The target was the phosphocarrier protein HPr from Bacillota: MKSRTYTIQNSIGLHARPAALFVKQATEFDAKIKVLKDSKEADAKSIISIMALGAKKGTDIMITADGPDDEKAIDALIKLLDSFTD

The starting binder was a nanobody, numbered here sequentially along its chain: QVQLAETGGGLVQPGGARTLSCAASESSYLILGMGWYRQAPGKPRELVAEITLYGQEEYGDSLKGRFTISRDNAANTVNLQMNNLAPEDTALYYCNAFTLYRRLFSDYWGQGTQVTVSS

The predicted pose of the binder on its target:
Amino acid sequence: MKSRTYTIQNSIGLHARPAALFVKQATEFDAKIKVLKDSKEADAKSIISIMALGAKKGTDIMITADGPDDEKAIDALIKLLDSFTD
Amino acid sequence: QVQLAETGGGLVQPGGARTLSCAASESSYLILGMGWYRQAPGKPRELVAEITLYGQEEYGDSLKGRFTISRDNAANTVNLQMNNLAPEDTALYYCNAFTLYRRLFSDYWGQGTQVTVSS
Repeated sequence: MKSRTYTIQNSIGLHARPAALFVKQATEFDAKIKVLKDSKEADAKSIISIMALGAKKGTDIMITADGPDDEKAIDALIKLLDSFTD
Repeated sequence: QVQLAETGGGLVQPGGARTLSCAASESSYLILGMGWYRQAPGKPRELVAEITLYGQEEYGDSLKGRFTISRDNAANTVNLQMNNLAPEDTALYYCNAFTLYRRLFSDYWGQGTQVTVSS
């Protein structure tokens, strides 16, 4: 199991379109992937779960991945989050 | 599929205001967000505003404060209030719905409604 903290950088956060891209990428990995915000936990492979977090600019999240490709999954998702620009 | 009907376009004087409306057809598709894009001649289509299933709003750069998106749950409609319009706001305004159906994400677009700002 691997985990990494990330602070949302883009001005609008994980709204519908960035959330869809995040979910699509997470689905490419075998690991069980979760995103934690405050005391809420979201399945990274569920668009409804991710959108319900309400993660926006300045929000700290923790991405956890548990499985054979856990490190690759986290690296890819962080790279994707960094690609979301204003 | 989702069909989108736009209303509210037309000619307006500089400094004026206008409300655009977009109604989505009933569908088995989950609408994750609805909003407006615009395209001026010779320019790429750009985001104007979007409102999500959870009421989160997004605006194009430089448009926040002048433009306000809202949704009317009773009519399955989104409205764009545009204030203090200037010639650079002249464009074809497109309604968009971002949807999910059977694990597929798709965009649906209206025909576009022209807003023209001229003296």

The site was largely helical and centred on the target's Arg17, which formed salt bridges with the binder's Glu50 and Asp107 and hydrogen bonds with its Tyr37 and Asn96. Nearby, the target offered a nonpolar patch (Ala16, Ala20, Ile47, Ile48, Met51, Ala52) and a loop bearing Ile12 and His15. All structures and binding outcomes were computed, and none was measured at the bench. Each candidate was built from, and compared with, the best design so far, called the incumbent.

## Candidate 1

Tyrosine went in place of Phe98, a CDR3 residue lying against the target's Ala16, Arg17 and Ala20. Predicted binding was reduced, and the change was dropped. No reliable pose emerged, but the added hydroxyl may have lacked room or a partner beside the alanines.

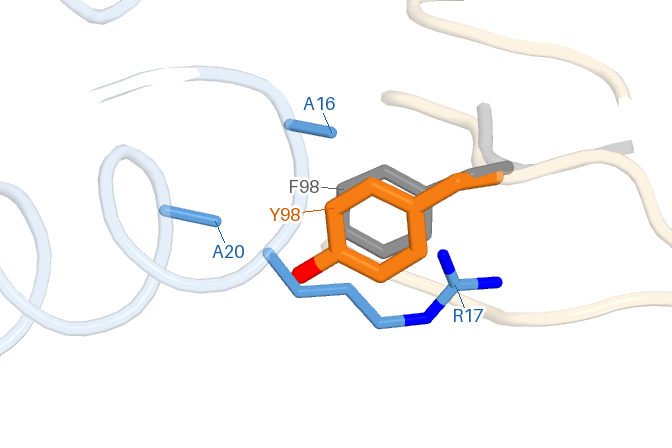
Tyrosine in place of Phe98 near the target's Ala16, Arg17 and Ala20, with the old side chain gray, the new one orange and target residues blue. Throughout, dashed lines are the polar contacts of just the one model drawn; the discussion ignores those that don't recur across predictions.

## Candidate 2

This candidate had glutamate in place of Asp107, the CDR3 salt-bridge partner of the target's Arg17. It came out behind in the prediction, with an uncertain pose. Since the charge was preserved, the extra methylene probably misplaced the carboxylate.

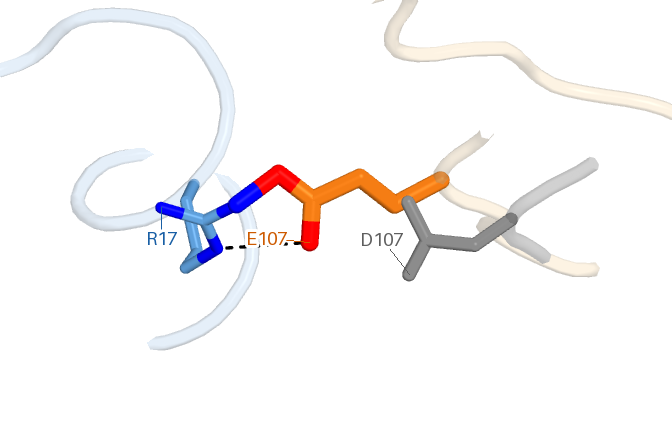
Glutamate in place of Asp107, with the target's Arg17.

## Candidate 3

In CDR2, isoleucine went in place of Glu58, which rested on the target's Ile12 and His15. Predicted binding was essentially unchanged, so the incumbent stayed. Isoleucine touched the same residues, suggesting that this contact did not need a charge.

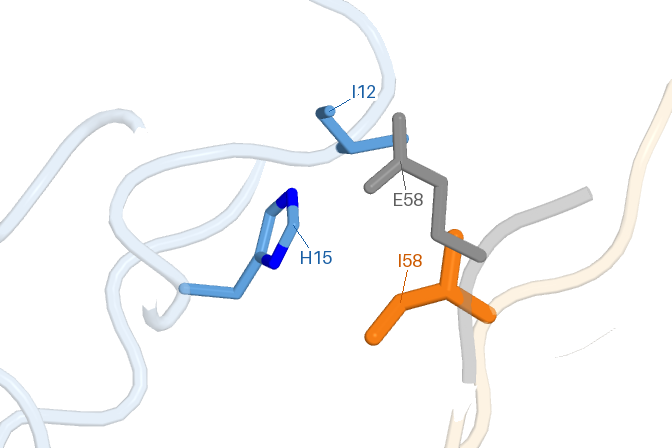
Isoleucine in place of Glu58, with the target's Ile12 and His15.

## Candidate 4

The changes were glutamate in place of Gln56, arginine in place of Asn96 and tryptophan in place of Phe98. Gln56 had grazed the target's His15, Met51 and Gly54, Asn96 had hydrogen-bonded to Arg17, and Phe98 had covered Ala16, Arg17 and Ala20. Together they were predicted to destabilize the complex severely and were discarded. The binder could not be placed reliably. Charge repulsion from Arg17 and crowding by tryptophan were both plausible, but neither was isolated.

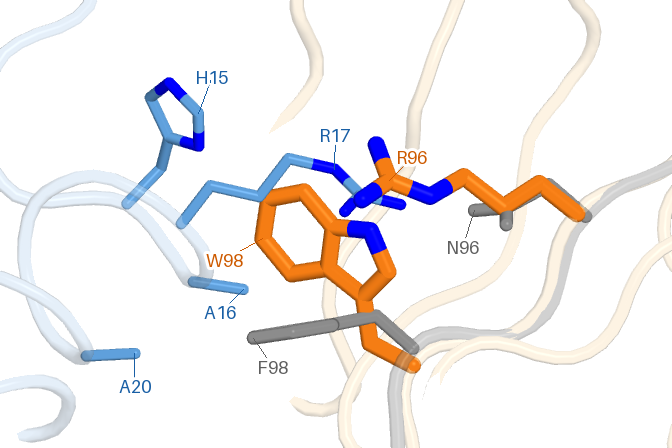
Tryptophan in place of Phe98 and arginine in place of Asn96, overlaid on the earlier pose with the target's His15, Ala16, Arg17 and Ala20.

## Candidate 5

Isoleucine in place of Leu30, the CDR1 contact with the target's Ile48, came with serine in place of Phe98, the ring over Ala16, Arg17 and Ala20. The pair was expected to hurt badly and gave no dependable pose. Serine would have left much of the ring's space empty, although the altered branching at position 30 could also have mattered.

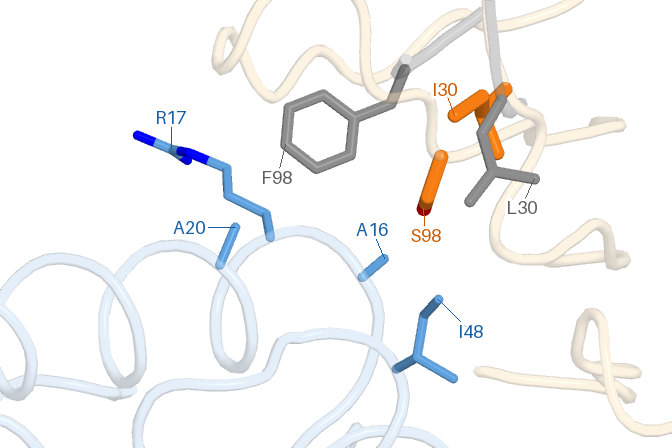
Serine in place of Phe98 and isoleucine in place of Leu30, with the target's Ala16, Arg17, Ala20 and Ile48.

## Candidate 6

Glutamate went in place of Asn96, which hydrogen-bonded to the target's Arg17. Predicted binding fell, and the pose was unresolved. Another acid might seem to suit an arginine, but the binder's Glu50 and Asp107 were already there, and a longer, charged side chain may have crowded or repelled them.

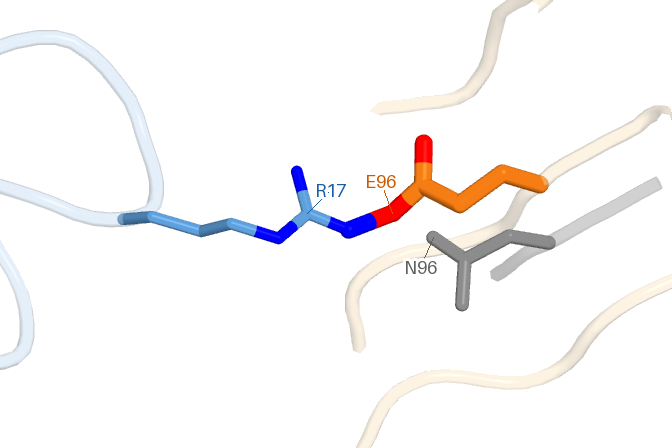
Glutamate in place of Asn96, with the target's Arg17.

## Candidate 7

This candidate carried arginine in place of Thr52, which brushed the target's His15, Ala16 and Met51, and methionine in place of Phe105, which lay on Ala20 and Ile47. It came out far behind in the prediction, without a trustworthy pose. Arginine may have been too large, or methionine a poor substitute for a flat ring.

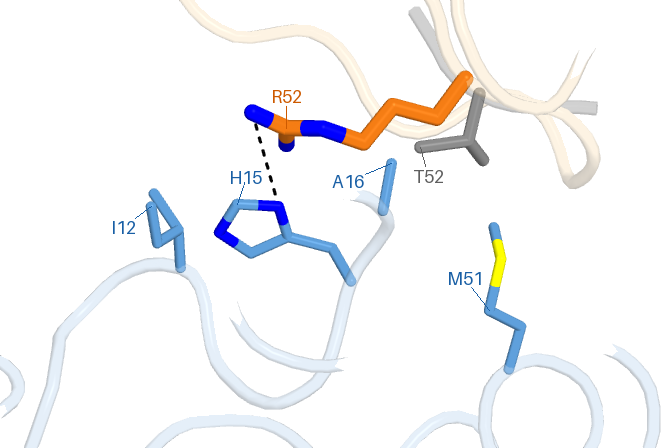
Arginine in place of Thr52, with the target's Ile12, His15, Ala16 and Met51.

## Candidate 8

Here alanine went in place of Gly33, phenylalanine in place of Tyr54 and isoleucine in place of Glu58. Gly33 had no consistent contact, Tyr54 lay on the target's Met51 and Ala52, and Glu58 on Ile12 and His15. Predicted binding improved, and this became the incumbent. Ala33 lightly touched Ala16, Phe54 kept tyrosine's contacts and added Ile48, and Ile58 kept glutamate's. A closer nonpolar fit was a likely reason, though credit could not be assigned from this candidate.

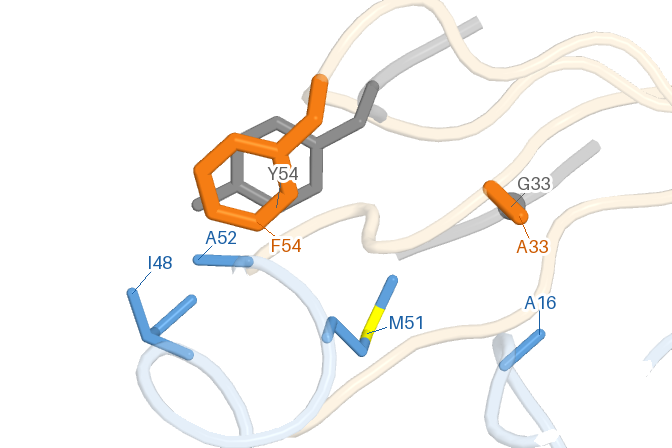
Phenylalanine in place of Tyr54 and alanine in place of Gly33, with the target's Ala16, Ile48, Met51 and Ala52.

## Candidate 9

Leucine in place of Glu50, a salt-bridge partner of the target's Arg17, was paired with tyrosine in place of Phe98, which sat on Ala16, Arg17 and Ala20. The prediction was a strongly destabilized complex with no settled pose. Tyrosine had already fared poorly alone, and removing a countercharge for Arg17 probably added to the cost.

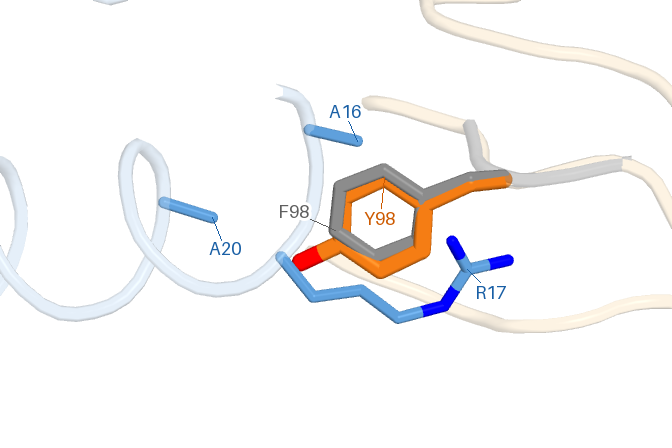
Tyrosine in place of Phe98, overlaid on the earlier pose with the target's Ala16, Arg17 and Ala20.

## Candidate 10

The sole change was glutamate in place of Gln56, which in the incumbent leaned on the target's His15 and hydrogen-bonded to it. This was predicted to stabilize the complex and was carried forward. Glu56 lost the hydrogen bond but stayed against His15 and reached the target's Lys56, while the binder's Glu50 gained a hydrogen bond to His15. A negative charge plausibly suited the nearby lysine, although no salt bridge appeared.

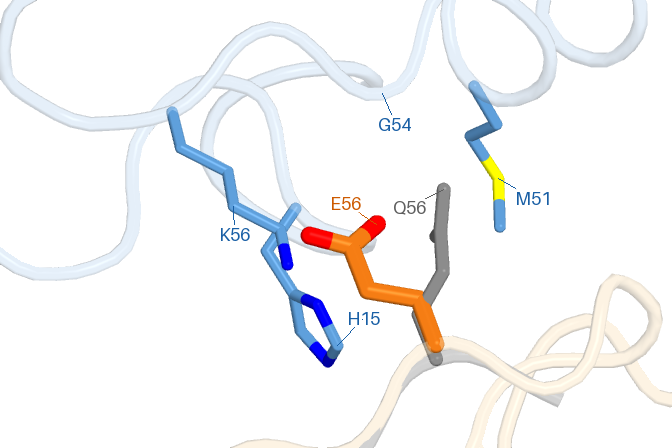
Glutamate in place of Gln56, with the target's His15, Met51, Gly54 and Lys56.

## Candidate 11

Leucine went in place of Phe98, the contact with the target's Ala16, Arg17 and Ala20, and threonine in place of Leu100, which skimmed Ile47. Predicted binding dropped sharply, and neither was kept. Thr100 still skimmed Ile47, but Leu98 missed Ala20, and the binder's Glu56 lost the target's Lys56. Leucine's shorter reach was the likelier cause, though it was not tested alone.

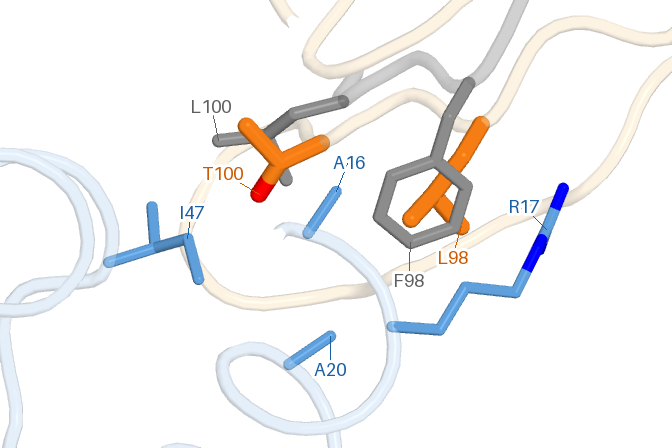
Leucine in place of Phe98 and threonine in place of Leu100, with the target's Ala16, Arg17, Ala20 and Ile47.

## Candidate 12

Valine went in place of Phe105, whose ring now spanned the target's Ala20, Lys24 and Ile47. The change was expected to hurt and was set aside. Val105 reached only Ala20. The binder's Leu100 settled against Ile47, but Glu50 lost its hydrogen bond to His15. Valine appeared too small to bridge this surface.

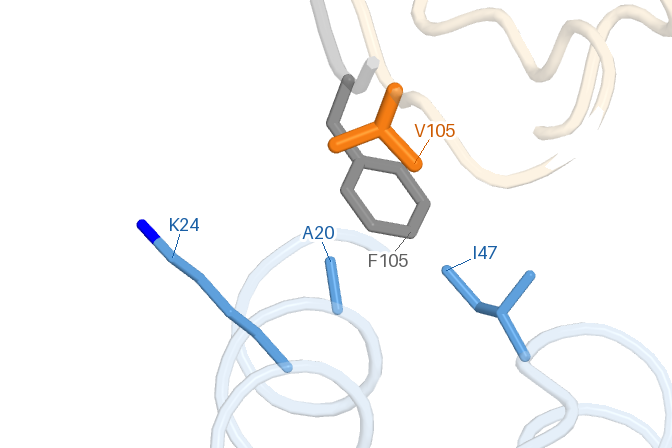
Valine in place of Phe105, with the target's Ala20, Lys24 and Ile47.

## Candidate 13

This candidate combined proline in place of Glu50, glutamine in place of Glu56 and threonine in place of Asp107. Glu50 and Asp107 had formed salt bridges with the target's Arg17, Glu50 had also bonded to His15, and Glu56 had touched His15 and Lys56. Predicted binding was greatly reduced, and no credible pose remained. Arg17 had lost its acidic partners, and proline may also have distorted the binder's strand.

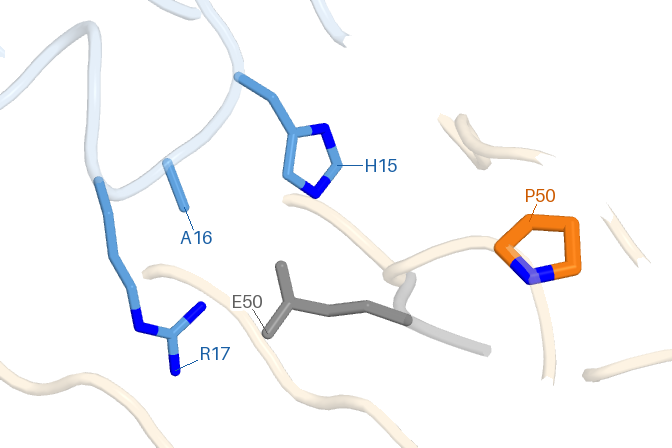
Proline in place of Glu50, overlaid on the earlier pose with the target's His15, Ala16 and Arg17.

## Candidate 14

Two starting residues returned: glutamine in place of Glu56, which touched the target's His15 and Lys56, and glutamate in place of Ile58, which touched Ile12 and His15. The incumbent stayed ahead in the prediction. Gln56 kept His15 and hydrogen-bonded to the backbone of Met51 but lost Lys56. Glu58 held only Ile12, and Glu50 no longer bonded to His15. The result agreed with candidate 10 in suggesting that the acid belonged at position 56.

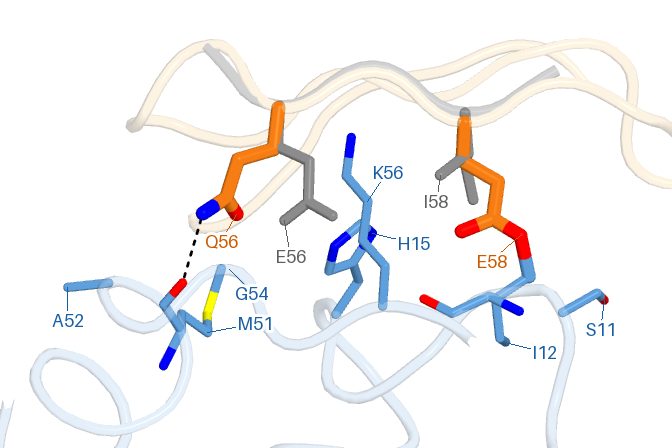
Glutamine in place of Glu56 and glutamate in place of Ile58, with target residues including Ile12, His15, Met51 and Lys56.

## Candidate 15

Tyrosine went back in place of Phe54, which lay across the target's Ile48, Met51 and Ala52. This was predicted to destabilize the complex, so phenylalanine stayed. Tyr54 kept Met51 and Ala52 but lost Ile48. The hydroxyl seemed ill suited to this nonpolar patch, implying that Phe54 had contributed to candidate 8's gain.

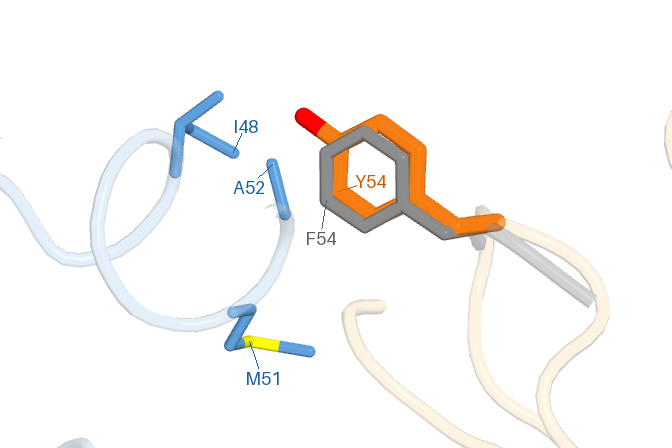
Tyrosine in place of Phe54, with the target's Ile48, Met51 and Ala52.

## Candidate 16

Histidine in place of Tyr29, a CDR1 residue with no lasting target contact, came with serine in place of Thr52, which now pressed on the target's His15 and Met51. The pair came out ahead in the prediction and was adopted. His29 made no regular contact either, and Ser52 only brushed His15 and Met51. The contacts did not explain the gain, which could have come from either change.

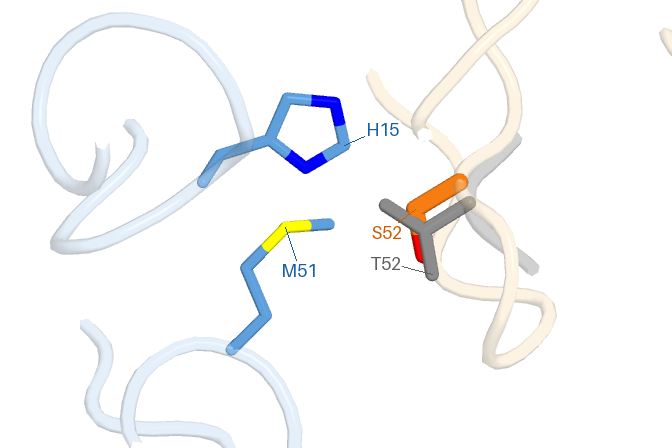
Serine in place of Thr52, with the target's His15 and Met51.

## Candidate 17

Leucine went in place of Phe54, then resting on the target's Met51 and Ala52, and methionine in place of Phe98, on Ala16, Arg17 and Ala20. The pair was expected to hurt considerably and was dropped. Leu54 kept its contacts, but Met98 missed Ala20. The binder's Leu30 also lost Ile48, and its Phe105 lost Lys24. Giving up both rings may have loosened the whole interface.

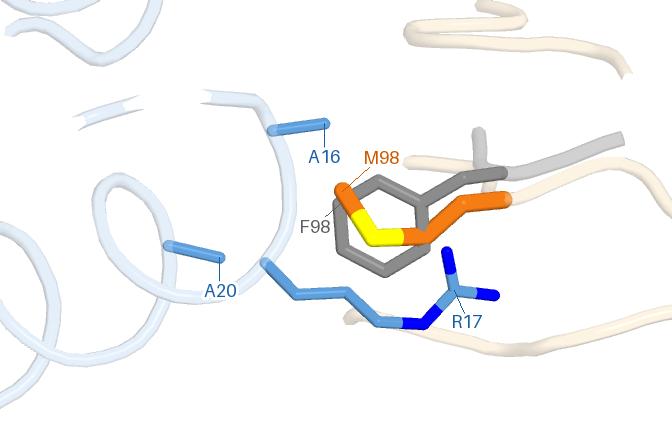
Methionine in place of Phe98, with the target's Ala16, Arg17 and Ala20.

## Candidate 18

Threonine in place of Ser52, which grazed the target's His15 and Met51, was combined with glutamine in place of Asp107, salt-bridged to Arg17. Predicted binding was much reduced, and the incumbent stood. Thr52 lay against Met51, and Gln107 offered Arg17 only a hydrogen bond. The binder's Leu32 lost Ile47, and Glu50 lost its bond to His15. The missing charge was a likely cause, though threonine may have shared the blame.

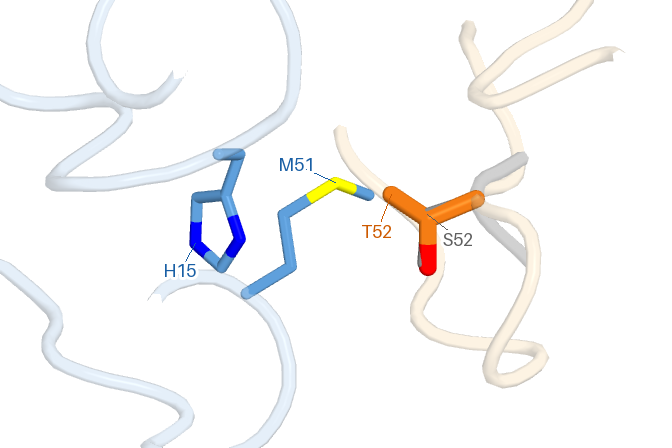
Threonine in place of Ser52, with the target's His15 and Met51.

## Candidate 19

Tryptophan went in place of Phe54, which contacted the target's Met51 and Ala52. It came out far behind in the prediction. Trp54 kept those contacts and added Ile48, so lost contact could not explain the result. The larger ring may have fitted awkwardly.

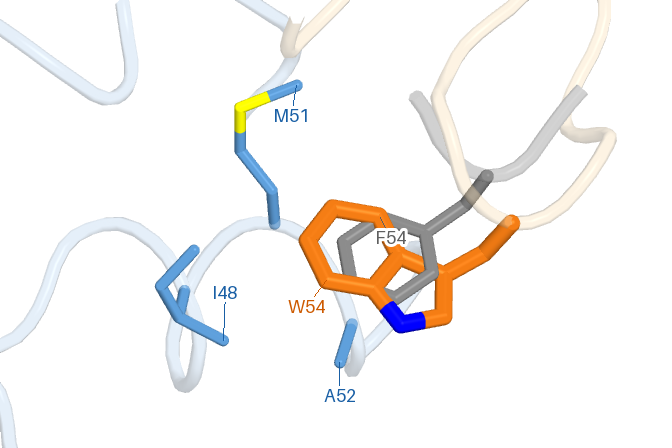
Tryptophan in place of Phe54, with the target's Ile48, Met51 and Ala52.

## What the target wanted

The best design was candidate 16: QVQLAETGGGLVQPGGARTLSCAASESSHLILAMGWYRQAPGKPRELVAEISLFGEEIYGDSLKGRFTISRDNAANTVNLQMNNLAPEDTALYYCNAFTLYRRLFSDYWGQGTQVTVSS

It carried His29, Ala33, Ser52, Phe54, Glu56 and Ile58, had a confidently modelled interface, and came out far ahead of the start in predicted binding.

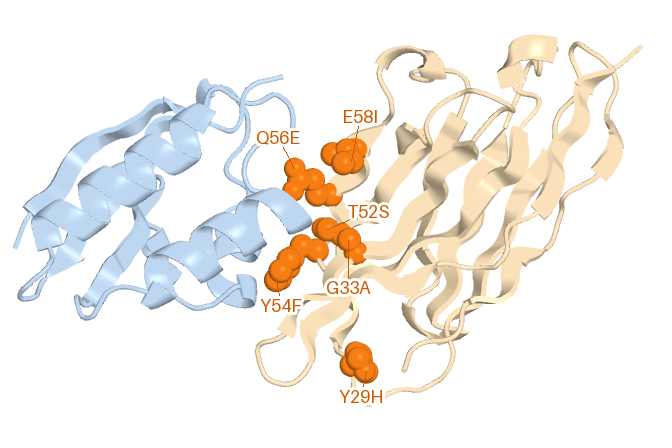
The final complex, with the target pale blue, the binder pale orange and side chains that differ from the start as orange spheres.

Around the target's Arg17, the predictions favored the binder's original Glu50, Asp107 and neutral Asn96. Lengthening Asp107 or adding an acid at 96 was unfavorable, as was every combination that removed the charge at 50 or 107.

On the nonpolar surface, they favored phenylalanine at binder position 98 over Ala16, Arg17 and Ala20, at 105 across Ala20, Lys24 and Ile47, and at 54 on Met51 and Ala52. Every candidate replacing one of these rings fell behind, though many carried other changes. The clearest things to avoid were tyrosine at 54 or 98, tryptophan at 54 and valine at 105. The binder's Leu30 and Leu32 completed the cover of Ile47, Ile48 and Met51.

Beside the target's His15, the predictions favored glutamate at binder position 56, although its contact with the target's Lys56 did not persist in the final model. Position 58 accepted isoleucine or glutamate. Small residues at 33 and 52 and histidine at 29 arrived in favorable combinations, but their individual worth remained unknown.